# Designing a nanobody against a Planctomycetota nucleotidyltransferase domain

The target is a polymerase beta nucleotidyltransferase domain-containing protein from Planctomycetota, possibly just one domain of it.

Target sequence: MNVVEQVREQITQLCEKYGVKELYLFGSALREDFGPQSDVDMAVVFSRAGIAGSFDQYFDFKMELEQLLGRPVDLVCIGGIRNRVFRQELDQTKRLIYAA

The binder is a nanobody, with recognition loops CDR1, CDR2 and CDR3.

Starting sequence: QVQLVESGGGLVQAGGSLRLSCAASGFTISGAYLHWYRQAPGKEREWVAAINSSGSSTHYADSVKGRFTISRDNAKNTVYLQMNSLKPEDTAVYYCNVDRRLSDDEFSSYWGQGTQVTVSA

Here is the predicted structure of the unmutated complex.
Amino acid sequence: MNVVEQVREQITQLCEKYGVKELYLFGSALREDFGPQSDVDMAVVFSRAGIAGSFDQYFDFKMELEQLLGRPVDLVCIGGIRNRVFRQELDQTKRLIYAA
Amino acid sequence: QVQLVESGGGLVQAGGSLRLSCAASGFTISGAYLHWYRQAPGKEREWVAAINSSGSSTHYADSVKGRFTISRDNAKNTVYLQMNSLKPEDTAVYYCNVDRRLSDDEFSSYWGQGTQVTVSA
């Protein structure tokens, strides 16, 4: 959680740049065992969906998030989750960090 | 069968240049997101550069920005890394990495075997 709060304004700028509707933290980023080598688990909803644009939109956003946070980001598009157990756990545990 | 083969590595003096190539087979790179990574002995693999599927955006690690240039040649199915003003700190095995879409919400990541770059003082 501290890693995100340190760069909150820059995250907001990236979300605006890439047309993000909602961005969440989940998983180990919210737990007490989160450490300096932990990946940051994030979930995203983009404001628009175009197949060609959404591929580059996703990866360009992911790359800039990783550069900003200085560590790997496991970025999940919420609308694409097919695993019902995972989706239910995500919906119960996620914490909002940006909304357009 | 998907295969990525890096080449162009070698021994070079500090201040020199090298151009790495990564030739893809078994798929076309024209819709893929392309990366270069590197791993120095005893260190974790670190990201170096990326170019998106359209070629409209490139990204660089701060440590290489201004010295390295990623490019793609879709007709040759090859991604390149031009490395200028090389420093001993750039010594590493360099890996080509590709992310491609398999379906609407599935991506696959492929890695090459790596090519050694050694920069002597």

The site centers on a target helix bearing hydrophobic Phe55, Tyr58, Phe59 and Met63 alongside acidic Asp56 and Asp60. Nearby lie a strand containing Cys77 and a stretch containing Gly80 and Arg82. Numbering is sequential along each chain and follows no antibody scheme.

All structures and binding effects here are model predictions, and experiments might disagree. Each round alters the baseline, the best design so far.

## Round 1: Positions 31, 53 and 57

The binder takes tryptophan in place of Gly31, arginine in place of Ser53 and lysine in place of Ser57. Ser53 packs on target Phe55 and hydrogen-bonds to Asp56, while Gly31 and Ser57 only graze the target.

The result is a large predicted loss, with no reliable binding pose. Added bulk may crowd the helix, but no single substitution can be blamed.

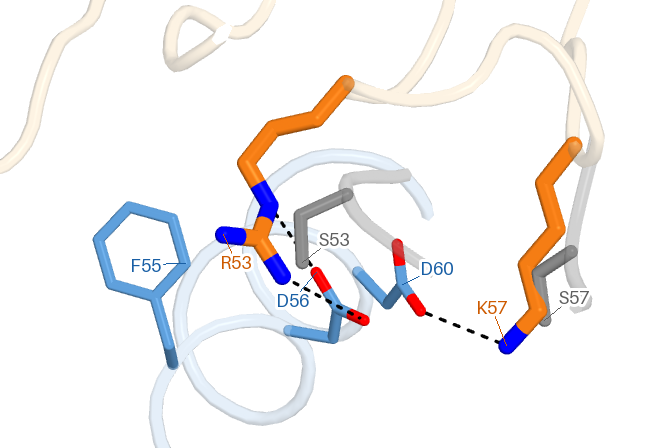
Arginine at 53 and lysine at 57 near target Phe55, Asp56 and Asp60, with old side chains gray, new ones orange and target residues blue. Throughout, dashed lines are the polar contacts of just the one model drawn; the description keeps to bonds found in a majority of the models.

## Round 2: Position 54

Next comes arginine in place of binder Ser54, which makes a backbone hydrogen bond with target Asp56.

Predicted binding is essentially unchanged, so the baseline stays. Arginine merely brushes target Ala52, Gly53 and Asp56, suggesting a tolerant edge position.

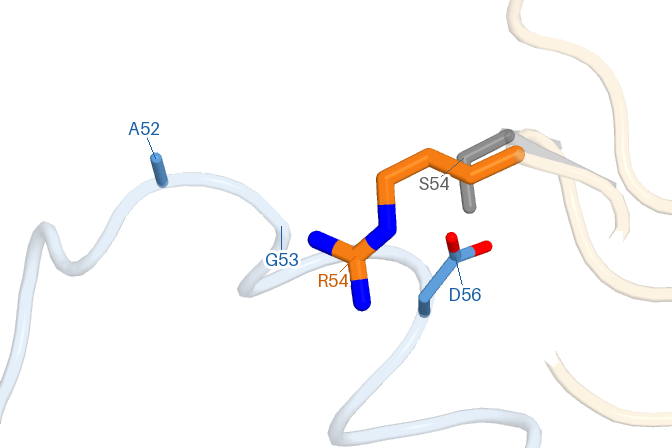
Arginine at 54 near target Ala52, Gly53 and Asp56.

## Round 3: Positions 52, 99 and 107

This variant has lysine in place of Asn52, threonine in place of Asp99 and lysine in place of Phe107. Asn52 hydrogen-bonds to target Asp60, and the other two lie against the target's aromatic rings.

Together they are predicted to destabilize the complex greatly, leaving its geometry uncertain. Disturbing both polar and hydrophobic contacts may be too much.

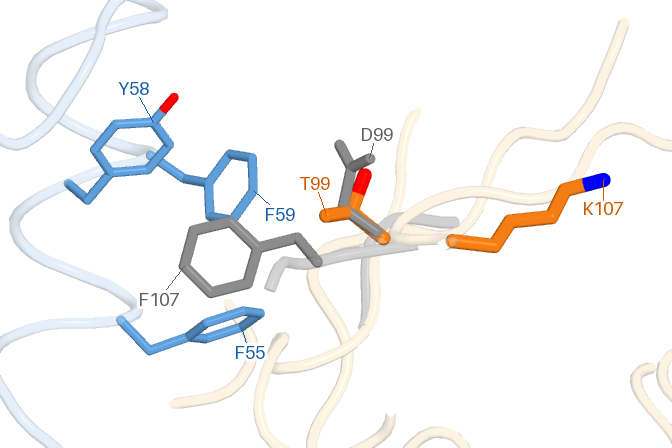
Threonine at 99 and lysine at 107, overlaid on the baseline pose near target Phe55, Tyr58 and Phe59.

## Round 4: Position 107

Here the binder has leucine in place of Phe107, whose ring meets target Phe55, Tyr58 and Phe59.

A predicted loss follows, without a dependable pose. Leucine is hydrophobic too, so the ring's size or flat shape probably matters.

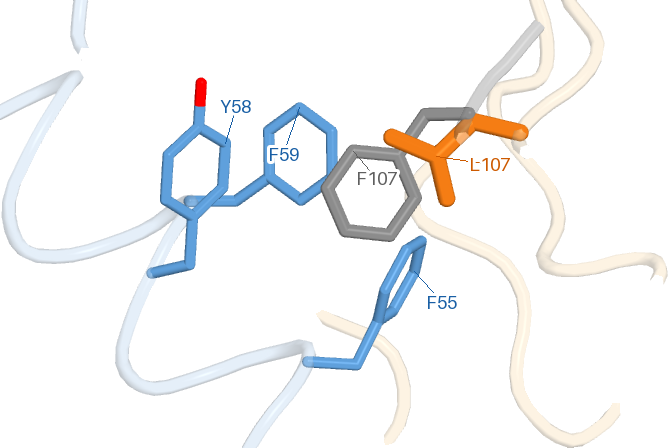
Leucine at 107 near target Phe55, Tyr58 and Phe59.

## Round 5: Position 107

Glycine in place of Phe107 removes the side chain facing those same target rings.

This is predicted to destabilize the complex, and the pose is again unresolved. Like leucine, glycine presumably cannot supply the aromatic packing.

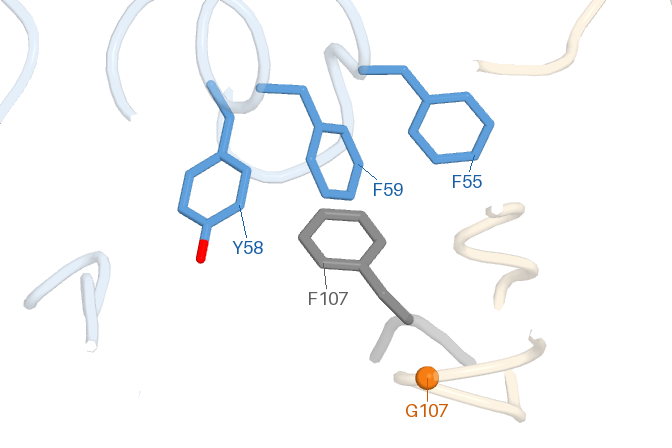
Glycine at 107 near target Phe55, Tyr58 and Phe59.

## Round 6: Position 33

The substitution is arginine in place of binder Tyr33, which contacts target Phe55, Phe59 and Met63 and hydrogen-bonds to Asp60.

It brings a predicted loss, and no convincing pose emerges. Despite the nearby acid, these largely hydrophobic surroundings probably suit a charge poorly.

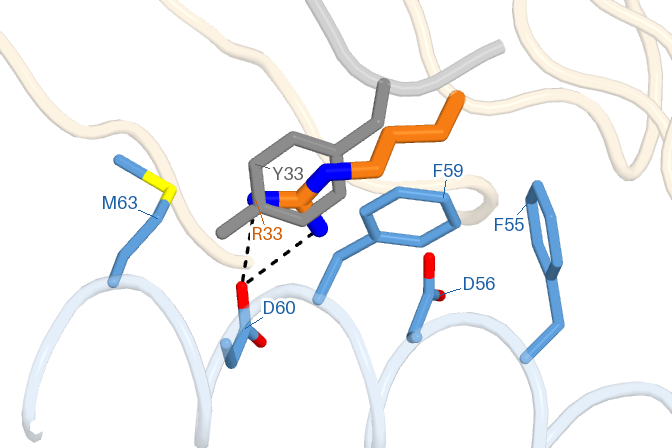
Arginine at 33 near target Phe55, Phe59, Asp60 and Met63.

## Round 7: Positions 53, 54 and 99

The binder receives threonine in place of both Ser53 and Ser54, and leucine in place of Asp99. The serines bond to target Asp56, while Asp99 rests on Phe59.

The predicted loss is large. With no trustworthy pose, contacts cannot explain why these modest changes cost so much.

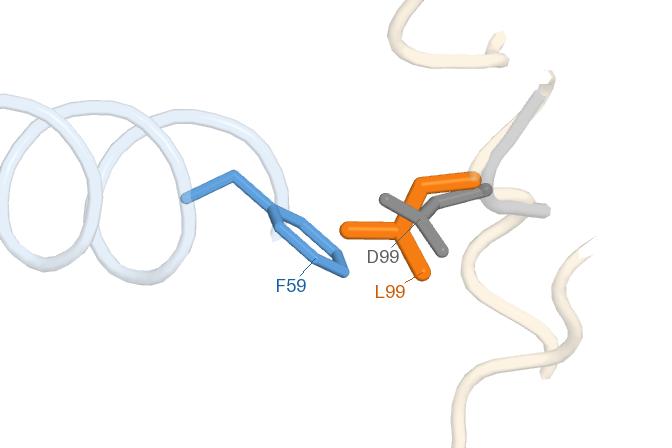
Leucine at 99, overlaid on the baseline pose beside target Phe59.

## Round 8: Positions 35, 99 and 105

This round puts lysine in place of His35, phenylalanine in place of Asp99 and asparagine in place of Asp105. His35 grazes target Met63, Asp99 rests on Phe59, and Asp105 forms a salt bridge with Arg82.

The set is predicted to stabilize the complex and becomes the baseline. Binder Phe99 packs on target Phe59, plausibly a better partner for a ring than for a charge. Asn105 gives up the salt bridge, lying against target Val76 and Cys77 and hydrogen-bonding to the backbone of Cys77 and Gly80. Lys35 stays marginal. Credit belongs to the group.

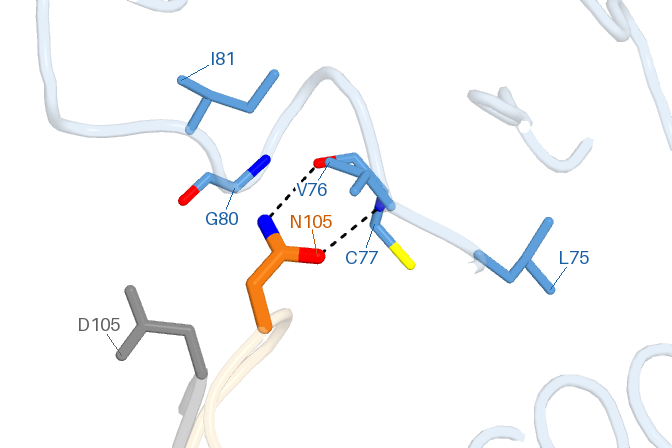
Asparagine at 105 near target Val76, Cys77 and Gly80, with the old binder overlaid on the new pose.

## Round 9: Positions 33, 35 and 53

Now come asparagine in place of Tyr33, serine in place of Lys35 and threonine in place of Ser53. Tyr33 touches target Phe55, Phe59, Met63 and Asp60, Lys35 skims Met63, and Ser53 engages Phe55 and Asp56.

A predicted gain makes this the baseline. Asn33 retains both target phenylalanines, Ser35 scarcely reaches the target, and Thr53 keeps its hydrogen bonds while adding packing on Asp56. Binder Ala50 now meets target Phe59, and binder Phe99 reaches Phe55, although Phe107 loses Phe59. Smaller residues may let the surfaces settle closer.

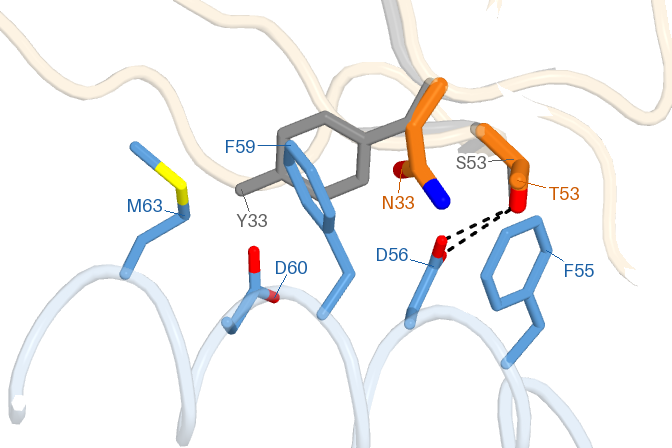
Asparagine at 33 and threonine at 53 near target Phe55, Asp56, Phe59 and Asp60.

## Round 10: Positions 33, 53 and 100

The variant has tyrosine in place of Asn33, serine in place of Thr53 and lysine in place of Arg100. The first two old residues pack on target Phe55, among other contacts, while Arg100 only brushes it.

These are predicted to destabilize the complex severely. Tyr33 meets target Phe59 and Met63, Ser53 keeps its hydrogen bonds, and Lys100 has no lasting contact. The packing that binder Ala50 and Phe99 just acquired disappears, consistent with tyrosine holding the surfaces apart, though its effect is not isolated.

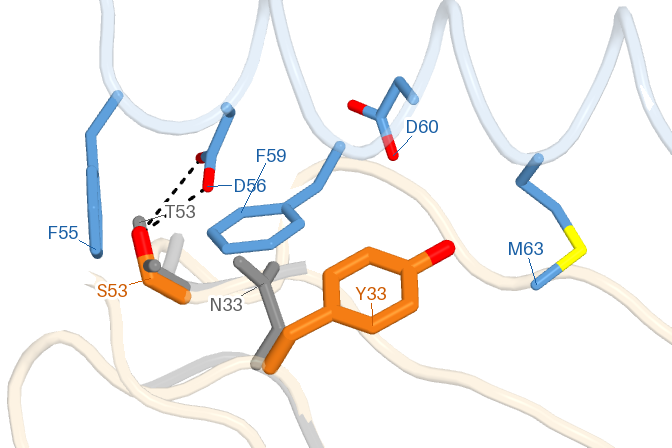
Tyrosine at 33 and serine at 53 near target Phe55, Asp56, Phe59 and Met63.

## Round 11: Position 105

Histidine goes in place of binder Asn105, which bonds to the target backbone at Cys77 and Gly80.

The predicted loss is large and the pose undetermined. A bulkier ring probably cannot reproduce the amide's hydrogen-bond geometry.

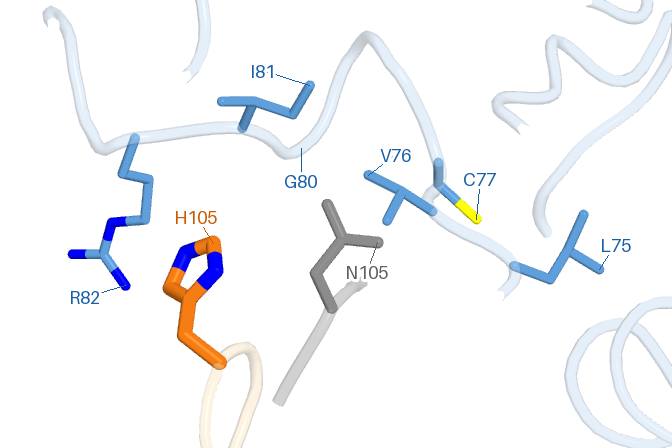
Histidine at 105, overlaid on the baseline pose near target Val76, Cys77 and Gly80.

## Round 12: Position 52

This round tries tyrosine in place of binder Asn52, which sits against target Asp56 and hydrogen-bonds to Asp60.

Tyrosine is predicted to destabilize the complex sharply, and no clear pose remains. The space by these acids seems to need something compact and polar.

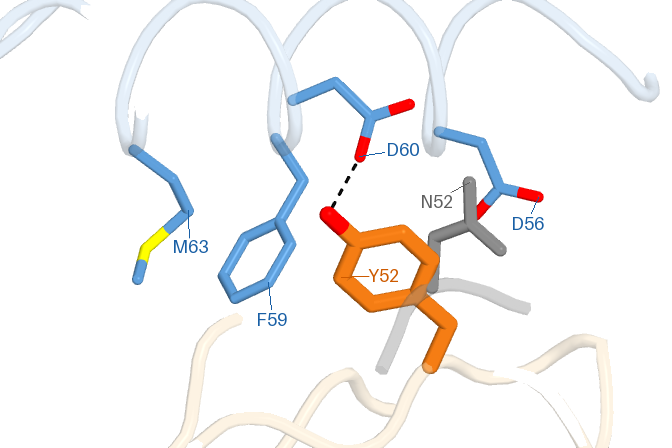
Tyrosine at 52 near target Asp56, Phe59 and Asp60.

## Round 13: Positions 51, 56 and 59

The binder takes valine in place of Ile51, arginine in place of Ser56 and lysine in place of His59. The first two hardly contact the target, whereas His59 bonds to target Asp60 and packs on Met63.

A large predicted loss results, with no settled pose. Losing histidine's fit is a plausible but unproven cause.

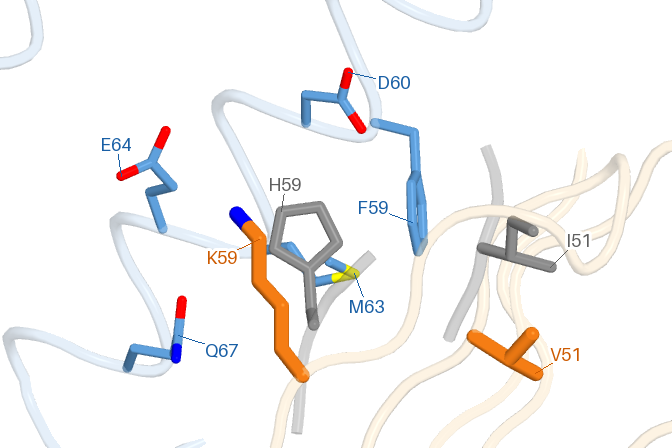
Lysine at 59 and valine at 51 near target Phe59, Asp60 and Met63.

## Round 14: Positions 33, 56 and 99

Here there is glutamine in place of Asn33, glycine in place of Ser56 and serine in place of Phe99. Asn33 and Phe99 both lie on target Phe55 and Phe59, and Ser56 grazes Asp56.

The combination gives a heavy predicted loss. The binder shifts, with Gln33 bonding to target Glu66, Ser99 bonding to Lys62 and Gly56 out of steady contact. These new bonds apparently cannot replace the original packing.

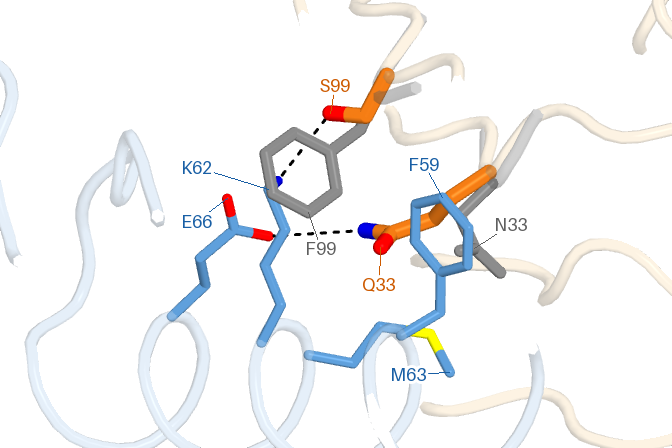
Glutamine at 33 and serine at 99 near target Phe59, Lys62 and Glu66, with the old binder overlaid on the new pose.

## Round 15: Positions 53, 99 and 105

This variant has serine in place of Thr53 and aspartate in place of both Phe99 and Asn105. These binder residues contact target Asp56, the phenylalanine pair and Cys77, respectively.

Restoring these starting residues is predicted to destabilize the complex greatly, with no credible pose. The two charges probably suit aromatic packing and backbone bonding less well.

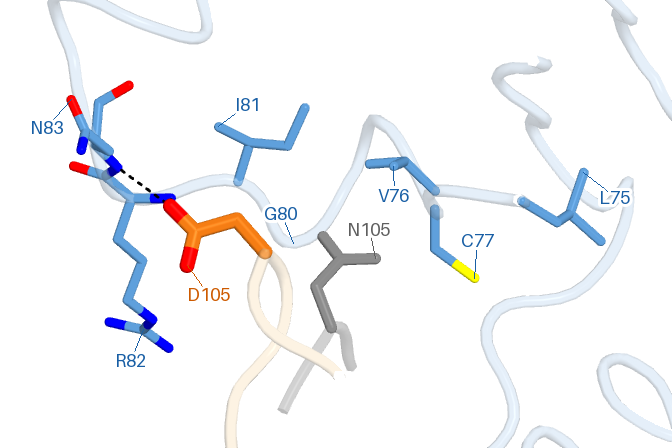
Aspartate at 105 near target Cys77, Gly80 and Arg82.

## Round 16: Position 99

The sole substitution is serine in place of binder Phe99, which covers target Phe55 and Phe59.

Alone, it causes a large predicted loss and leaves the pose in doubt. This isolates Phe99 as important to the baseline, most likely for its aromatic surface.

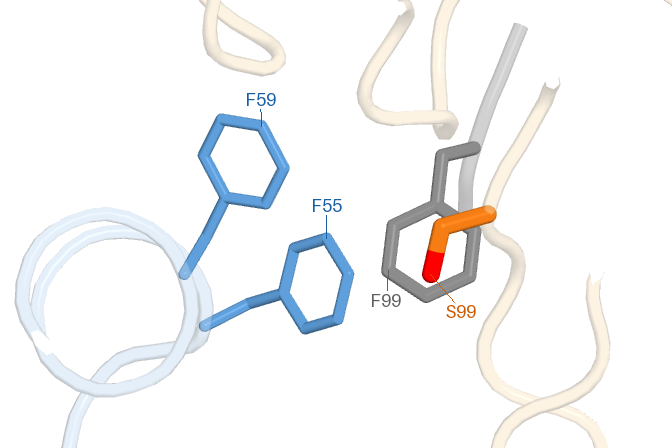
Serine at 99 near target Phe55 and Phe59.

## Round 17: Position 33

The binder gets isoleucine in place of Asn33, a polar residue lying against target Phe55 and Phe59.

This is a predicted gain and is carried forward. Ile33 touches the same rings, and its compact hydrocarbon probably matches them better. That seems to outweigh losing binder Trp47's contact with target Gln67 and binder Ser57's bond to Asp60.

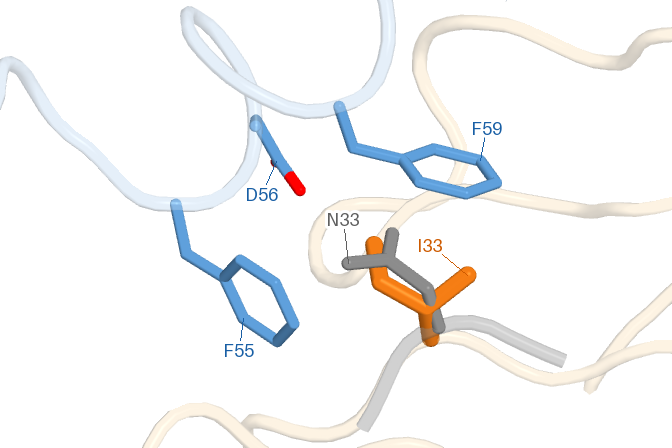
Isoleucine at 33 near target Phe55, Asp56 and Phe59.

## What this target wants from a binder

The best design carries Ile33, Ser35, Thr53, Phe99 and Asn105. It shows a large predicted gain over the start, with a confidently modelled interface.

Final sequence: QVQLVESGGGLVQAGGSLRLSCAASGFTISGAILSWYRQAPGKEREWVAAINTSGSSTHYADSVKGRFTISRDNAKNTVYLQMNSLKPEDTAVYYCNVFRRLSDNEFSSYWGQGTQVTVSA

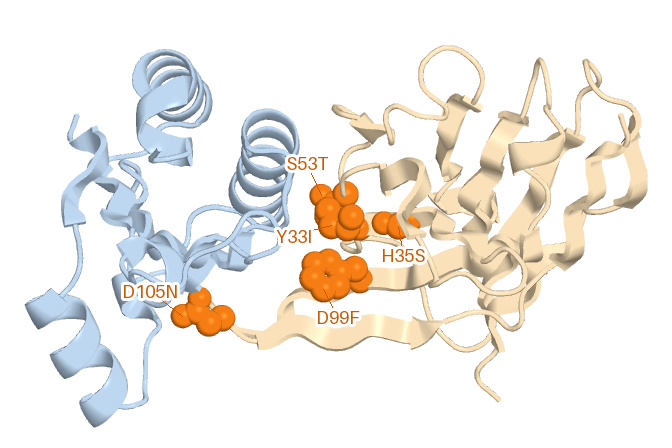
The final complex, with target pale blue, binder pale orange and side chains that differ from the start as orange spheres.

The predictions favor hydrophobic cover for target Phe55, Tyr58 and Phe59, provided by a compact nonpolar residue at binder position 33 and aromatic rings at 99 and 107. Target Asp56 and Asp60 are served by hydrogen bonds from binder Asn52, Thr53, Ser54 and His59. A small neutral amide at binder position 105 suits the target backbone at Cys77 and Gly80, while binder Glu106 pairs with target Arg82.

The predictions disfavor arginine at binder position 33, bulky rings at 52 or 105, and removing the rings at 99 or 107. Although the helix is acidic, no variant adding positive charge to CDR2 yields a predicted gain.